# Nanobody mutants against an HTH lysR-type domain-containing protein

The target is an HTH lysR-type domain-containing protein from Actinomycetes.

Target sequence: MSLTALRVFRAVAEQGTFTTAAASLGYTQSAVSRQIAAIERVAGAELLERRRDGVRLTAAGRVVMRCAAVVLDEIDATARELSGLPGEAGTVRLG

Starting nanobody, numbered sequentially: EVKLVESGGGLVQPGGSLRLSCAASGSISRFLYMGWYRQTPGKQRDLVADIVPGGNANYGDSVKGRFTISRDNTKNTVYLQMNSLKPEDTAVYYCYGDTYRFQQYWGQGTQVTVSS

Backbone model:
Amino acid sequence: MSLTALRVFRAVAEQGTFTTAAASLGYTQSAVSRQIAAIERVAGAELLERRRDGVRLTAAGRVVMRCAAVVLDEIDATARELSGLPGEAGTVRLG
Amino acid sequence: EVKLVESGGGLVQPGGSLRLSCAASGSISRFLYMGWYRQTPGKQRDLVADIVPGGNANYGDSVKGRFTISRDNTKNTVYLQMNSLKPEDTAVYYCYGDTYRFQQYWGQGTQVTVSS
């Protein structure tokens, strides 16, 4: 399960459509769909239920969403701490 | 300690409108879902609407198209605009929040009565 897949999943779940998540992340819709398929394969369950008016989290999706929030917040906090060190030279790549 | 503080209930005629508000106070808990349930005597609490921080909202079938939920993440506050109210909407409305850590908080409930 990659950090990229977690970020894509959170964006889709929070924004409600694959299109808006793709735009916000700078990905194509097909890249978003592939990342969602990958995380659902690892989870062994569907995490999103597609509906006429967007997407909703399944029960398994709520479990993964909690994990994504915790993990991504810790990674982002670590990146910020690294950027504050003397001699920091560039962007921290996490994912 | 997190507390949910509700306001905006009351008596209204059929076809009227009410706006409910609920503010979380006392902590910096991150809510995944904030929303509203309602309960009539002798029945279980039913989902009215919930919403995640990014704005993705879900509605119970009986209120879809008439009610609108929104949230202000900086104030940890959720709102429910209720339009085209019917006698069947009469219930106690409970604010709820569900954190990313599976902690659920409930308000005390506010009565909404729709009657001629």
């Amino acid at each position: 399960m990659s950090l990229t897949a977690l970020r894509v999943f959170r964006a889709v779940a929070e924004q409600g459509t694959f299109t808006t998540a793709a735009a916000s992340l700078g990905y194509t819709q097909s890249a978003v769909s592939r990342q969602i398929a990958a995380i659902e394969r690892v989870a062994g369950a569907e995490l999103l239920e597609r509906r006429r008016d967007g997407v909703r989290l399944t029960a398994a999706g709520r479990v993964v969403m909690r994990c994504a929030a915790v993990v991504l917040d810790e990674i982002d906090a670590t990146a910020r701490e690294l950027s504050g060190l003397p001699g920091e030279a560039g962007t921290v790549r996490l994912g | 300690e997190v507390k949910l503080v509700e306001s905006g209930g009351g008596l209204v005629q059929p076809g009227g409108s009410l706006r409910l508000s609920c503010a979380a106070s006392g902590s910096i808990s991150r809510f995944l879902y904030m929303g509203w349930y309602r309960q009539t005597p002798g029945k279980q609490r039913d989902l009215v609407a919930d919403i995640v921080p990014g704005g993705n909202a879900n509605y119970g079938d009986s209120v879809k198209g008439r009610f609108t939920i929104s949230r202000d993440n900086t104030k940890n506050t959720v709102y429910l605009q209720m339009n085209s109210l019917k006698p069947e909407d009469t219930a106690v409305y409970y604010c709820y929040g569900d954190t990313y850590r599976f902690q659920q908080y409930w308000g005390q409930g506010t009565q909404v009565t729709v009657s001629s």

All structures and binding outcomes here are computed predictions, not measurements.

Mutant 1. Under P53L+D98R+R101M, predicted affinity goes up sharply. In CDR2, L53 rests against target E14, which proline only grazed. In CDR3, M101 lies along target R66 and V70, plausibly suiting them better than a positive arginine. R98 trades a salt bridge with target R62 for a like-charge approach. The pose also shifts, bringing binder L32 onto target A13 and E14, so no single mutation can be credited. This becomes the parent sequence.

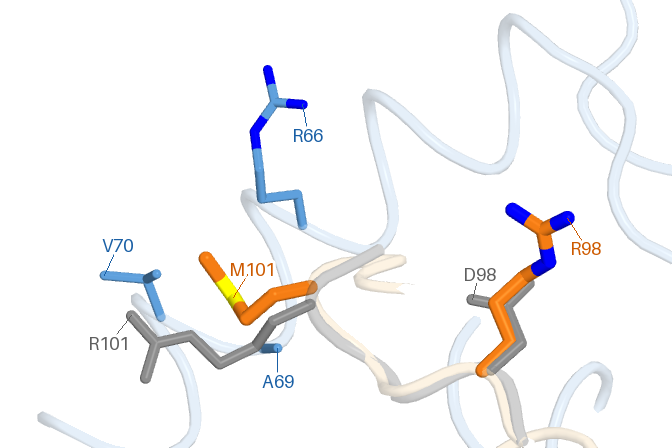
R101M and D98R with target R66, A69 and V70, the old binder laid onto the new pose (old side chains gray, new orange, target blue). Only one of the repeated predictions is pictured each time, with dashes for its possible hydrogen bonds; the text counts only contacts that most of the models share.

Mutant 2. On the matter of L32V+Y100E, predicted binding suffers badly, and no reliable pose emerges. In the parent, L32 in CDR1 covers target A13 and E14, while Y100 in CDR3 touches target R10 and M65 and hydrogen-bonds to E14. Valine has less reach, and glutamate may be repelled by E14. The parent is kept.

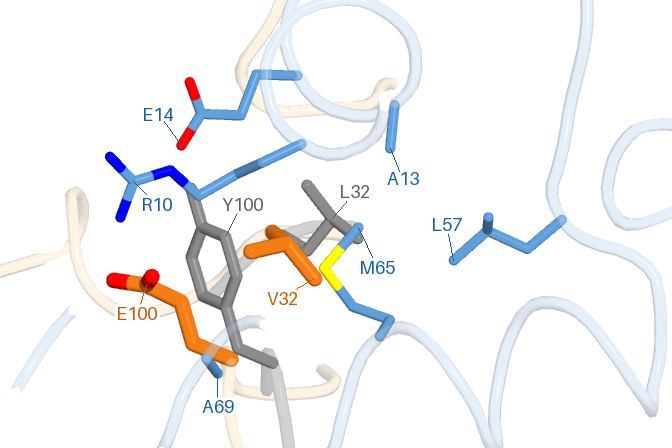
Y100E and L32V overlaid on the parent pose, with target R10, A13, E14 and M65.

Mutant 3. As a result of N56F+Y100H, predicted affinity decreases steeply. Binder N56 in CDR2 hydrogen-bonds to target R56 and the backbone of D53. Phenylalanine touches target T17, D53 and G54 but loses those bonds. H100 keeps the tyrosine's contacts, which makes N56F the likelier cause. Both mutations are dropped.

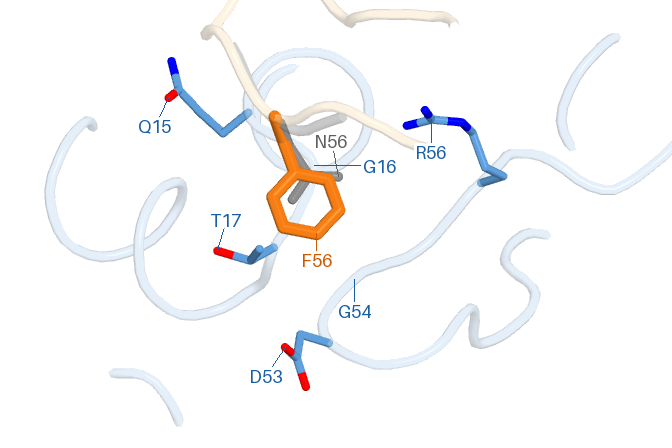
N56F among target G16, T17, D53, G54 and R56.

Mutant 4. Under Y33N+D50A+G54D, predicted affinity goes down sharply, leaving the pose uncertain. The parent's Y33 leans on target R56 and hydrogen-bonds to the L57 backbone, its D50 forms a salt bridge with target R56, and its G54 pairs backbone to backbone with target E14. Losing the ring, the charge or glycine's flexibility could each matter. The parent stands.

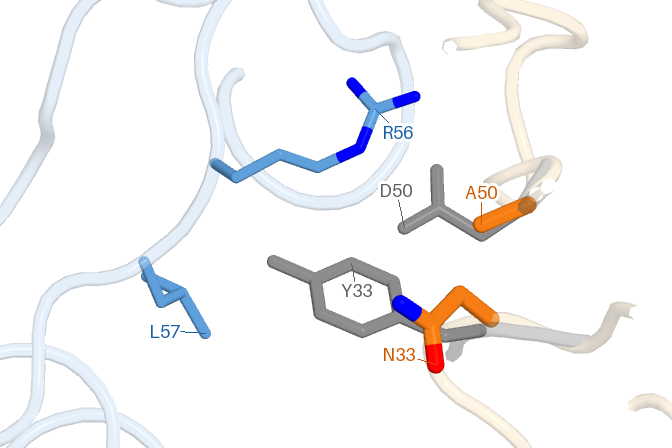
Y33N and D50A overlaid on the parent pose, with target R56 and L57.

Mutant 5. On the matter of N58Y+R98E, predicted binding improves. Y58 in CDR2 settles against target R51, which asparagine only brushed. E98 replaces the like-charge approach to target R62 with side-chain contact and a salt bridge. Both suit an arginine-rich surface, and both enter the parent sequence.

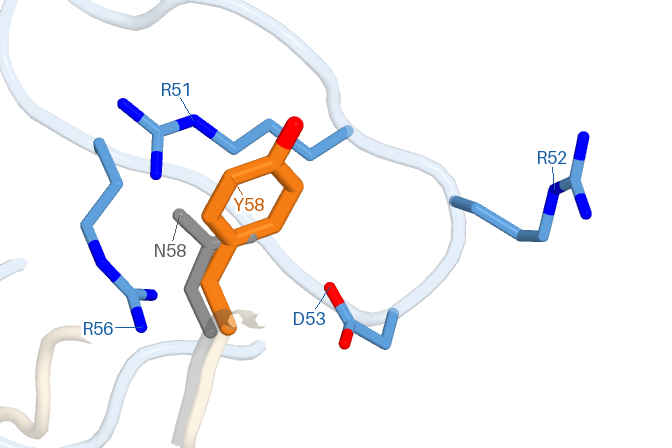
N58Y beside target R51, R52, D53 and R56.

Mutant 6. As a result of L32V+Y58N+Y100I, predicted affinity decreases greatly, and the model finds no dependable pose. The mutations shorten the side chain over target A13 and E14, remove the ring beside target R51, and take away the hydroxyl that can bond to E14. Their effects cannot be separated, and none is kept.

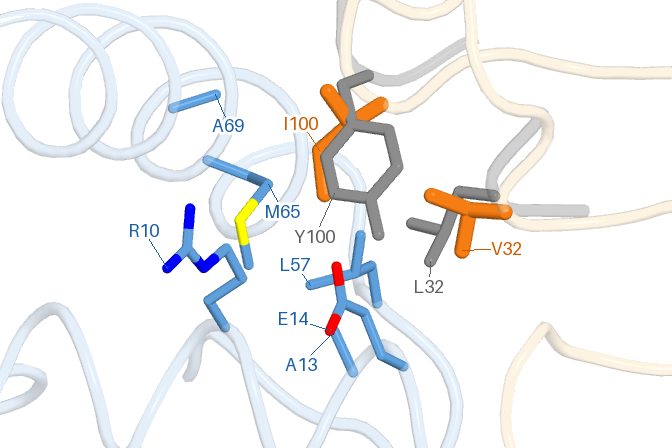
Y100I and L32V with target R10, A13, E14, M65 and A69.

Mutant 7. Under Y33H+Y58D, predicted affinity holds about steady. H33 only skims target R56 and loses the tyrosine's contact and backbone hydrogen bond with L57. D58 forms a salt bridge with target R51 in place of ring packing, which may offset that loss. The parent stays unchanged.

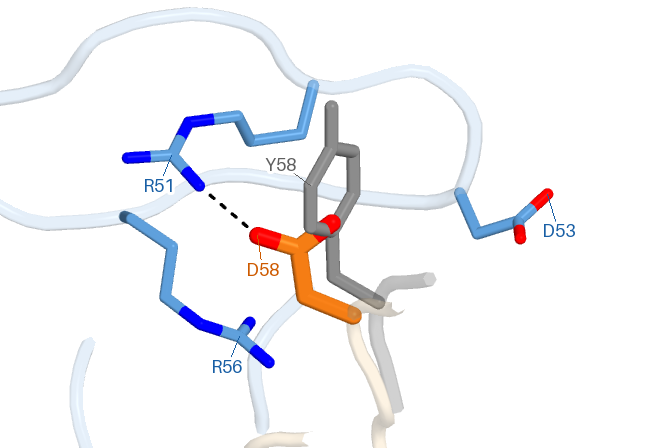
Y58D near target R51, D53 and R56.

Mutant 8. On the matter of V52L+N56R+E98D, predicted binding suffers. Binder V52 in CDR2 fits against target E14, Q15 and R56, whereas leucine keeps only E14. The new arginine still bonds to the target D53 backbone but loses the hydrogen bonds to target R56, whose charge it shares. The shorter D98 retains the salt bridge to target R62 with less packing. The mutant is set aside.

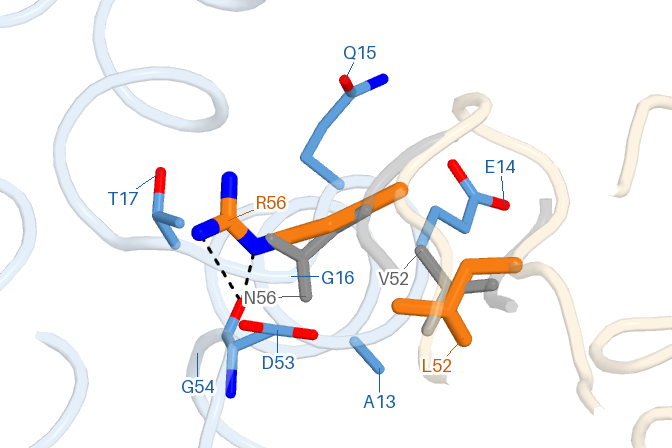
N56R and V52L with target E14, Q15, G16, T17 and D53.

Mutant 9. As a result of Y33F+Y58F, predicted affinity decreases sharply, with no trustworthy pose. Each mutation removes only a hydroxyl. The parent's Y33 hydrogen-bonds to the target L57 backbone, while Y58 simply lies against target R51, so Y33F is the more obvious suspect. However, mutant 7 loses that bond without a net cost, so the explanation is incomplete. Both tyrosines stay.

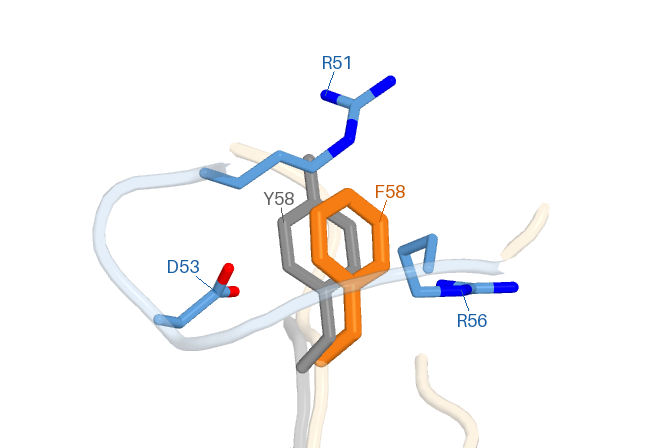
Y58F beside target R51, D53 and R56.

Mutant 10. Under Y33L+V52Y, predicted affinity goes down a long way. L33 makes no lasting contact where tyrosine met target R56 and L57. The bulky Y52 reaches target L57 and keeps E14, but leaves Q15 and R56. CDR2 gains backbone hydrogen bonds to target A13 and E14, which apparently do not make up for these losses and for binder L32 leaving the same residues. The parent is retained.

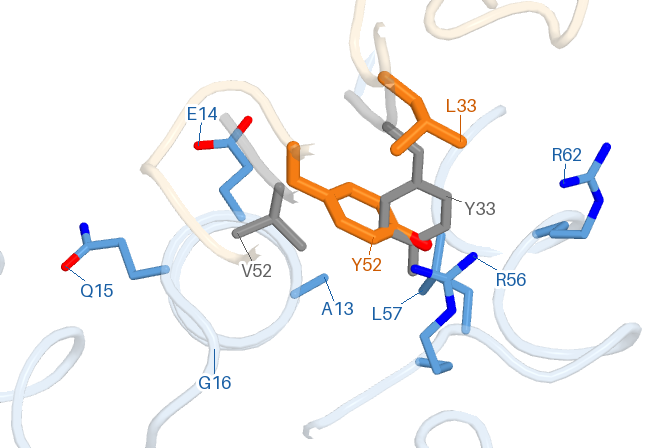
V52Y and Y33L with target A13, E14, Q15, R56 and L57.

Mutant 11. On the matter of R30N+Y33F+F102M, predicted binding suffers severely, and the pose is unresolved. R30N removes a CDR1 salt bridge with target E14, and Y33F again removes the hydroxyl near the target L57 backbone. F102M replaces a CDR3 ring lodged among target L57, R62, M65 and R66 with a flexible chain. Any of these could contribute, and all are discarded.

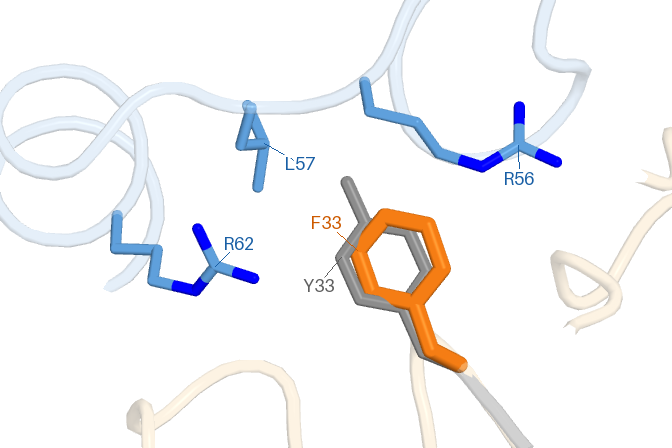
Y33F overlaid on the parent pose, with target R56, L57 and R62.

Mutant 12. As a result of M101G+F102W, predicted affinity increases. Glycine gives up methionine's packing against target R66 and V70. Tryptophan keeps the contact with target R62 and reaches A59 and V63, leaving L57, M65 and R66. The larger ring probably suits this partly nonpolar helical patch, and glycine may help the loop place it. The pair is carried into the parent sequence.

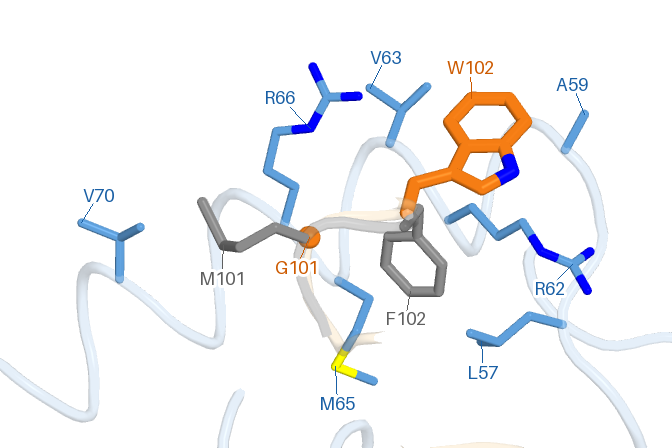
F102W and M101G with target A59, R62, V63, R66 and V70.

Mutant 13. Under D50G+N56S+Y100V, predicted affinity goes down drastically, and no convincing pose remains. D50G removes the salt bridge to target R56, and N56S shortens the side chain that hydrogen-bonds around target D53 and R56. Valine is probably too small to span target R10, E14, M65 and A69 as Y100 does. The parent is kept.

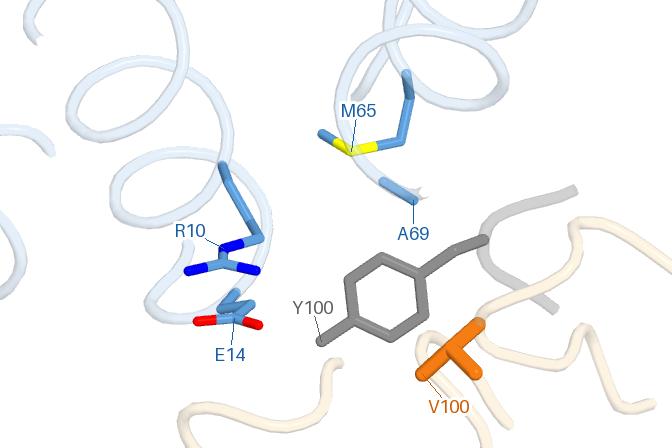
Y100V overlaid on the parent pose, with target R10, E14, M65 and A69.

Mutant 14. On the matter of L32I+E98R, predicted binding suffers heavily. I32 keeps target A13 but loses E14. R98 gives up the salt bridge to target R62 and finds no stable partner, while the binder's hold on target R56 and L57 loosens. Charge repulsion may contribute, although mutant 1 improves while acquiring R98. Neither mutation is adopted.

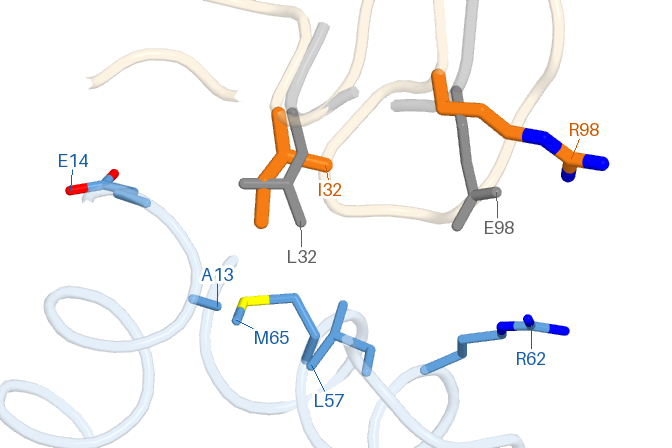
L32I and E98R with target A13, E14, L57 and R62.

Mutant 15. As a result of L53H+Y100H, predicted affinity decreases. H53 has only slight contact with target E14, against which leucine sat closely. H100 keeps the E14 hydrogen bond and adds a backbone bond to target R66, but no longer reaches A69. Binder W102 also slips off target A59. Reduced nonpolar contact is a plausible cause, and the parent stands.

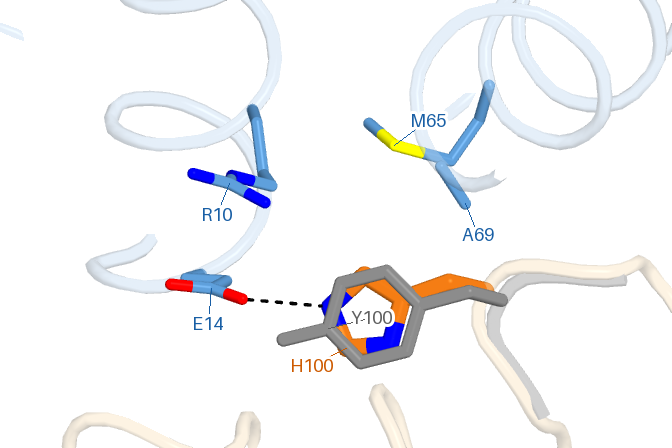
Y100H among target R10, E14, M65 and A69.

Mutant 16. Under Y33E+G101Q, predicted affinity goes down. E33 only brushes target R56 and R62, forming no salt bridge to replace the tyrosine's packing and its bond to the L57 backbone. Q101, like glycine, stays at the fringe of target R66, with a light touch on A69. The loss at position 33 seems the likelier cause. Both mutations are dropped.

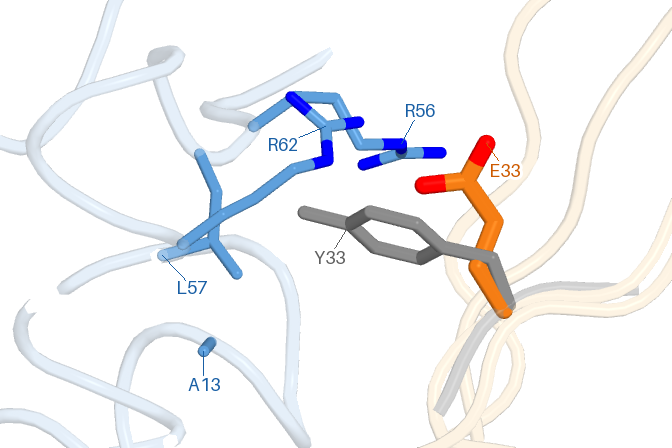
Y33E near target R56, L57 and R62.

Mutant 17. On the matter of Y58N+G101D, predicted binding suffers. N58 still touches target R51 but loses R52, as does the backbone of binder Y59. D101 lies against target R66 without a salt bridge, and binder W102 loses target A59, perhaps because the loop is less flexible. The parent is unchanged.

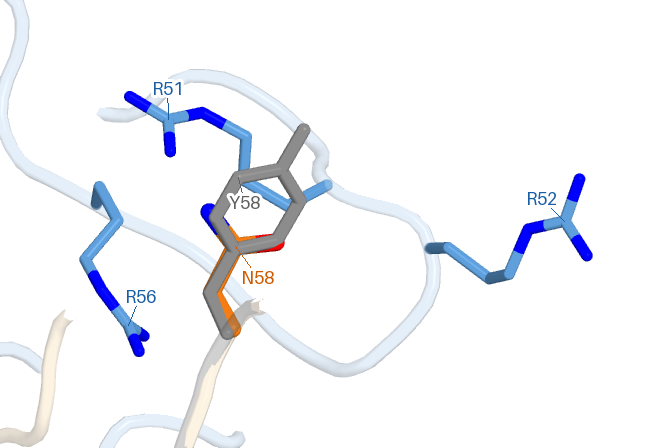
Y58N beside target R51, R52 and R56.

Mutant 18. As a result of R30H+A57I, predicted affinity decreases. Both positions are peripheral in this parent. H30 loses arginine's faint contact with target D73, and I57 in CDR2 merely skims target R56, as alanine did, and D53. Binder W102 again loses target A59, but the contacts do not clearly explain the decline. Neither mutation is kept.

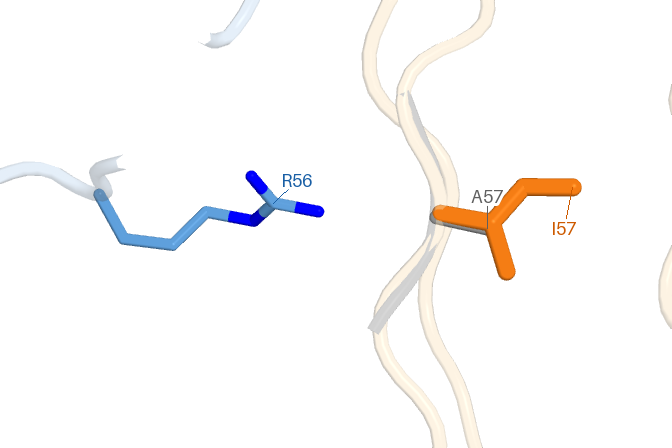
A57I next to target R56.

The best design overall is mutant 12, predicted to bind far better than the starting nanobody and modelled with a confident interface. Its net mutations are P53L+N58Y+D98E+R101G+F102W.

Final sequence: EVKLVESGGGLVQPGGSLRLSCAASGSISRFLYMGWYRQTPGKQRDLVADIVLGGNAYYGDSVKGRFTISRDNTKNTVYLQMNSLKPEDTAVYYCYGETYGWQQYWGQGTQVTVSS

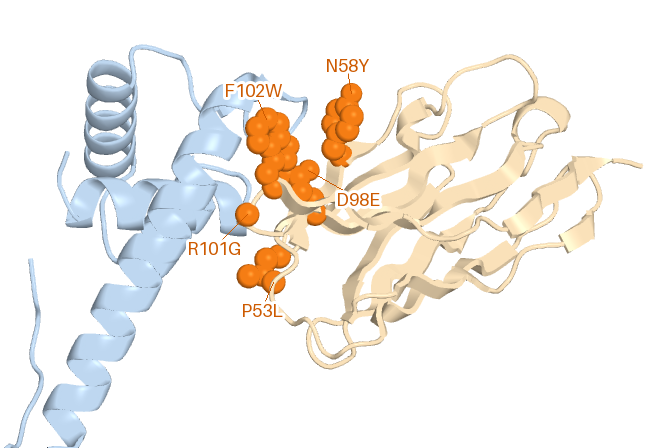
The final complex, with the target pale blue, the binder pale orange and side chains that differ from the start as orange spheres.

Every mutant combines mutations, so preferences at single positions are inferences. Around target E14, the predictions favor nonpolar contact from binder L32, V52 and L53, a backbone hydrogen bond from binder G54, and a tyrosine at 100 that bonds to E14 while covering R10, M65 and A69.

Along the target stretch from R51 to L57, they favor acidic, hydrogen-bonding and aromatic partners. Binder D50 and N56 engage target R56, binder Y33 meets R56 and L57, and binder D61 pairs with target R52. Position 58 does well with tyrosine against target R51 and R52, and aspartate may serve too. At target A59, R62 and V63, the favored binder residues are glutamate at 98 and tryptophan at 102, with glycine at 101.

The predictions argue against β-branched residues at binder position 32, larger residues at 52, removing the acid at 50, and replacing N56 or Y100. They also disfavor replacing Y33, where only histidine, paired with D58, holds level. An added acid is most promising where it actually forms a salt bridge with a target arginine, since proximity alone brings no predicted gain.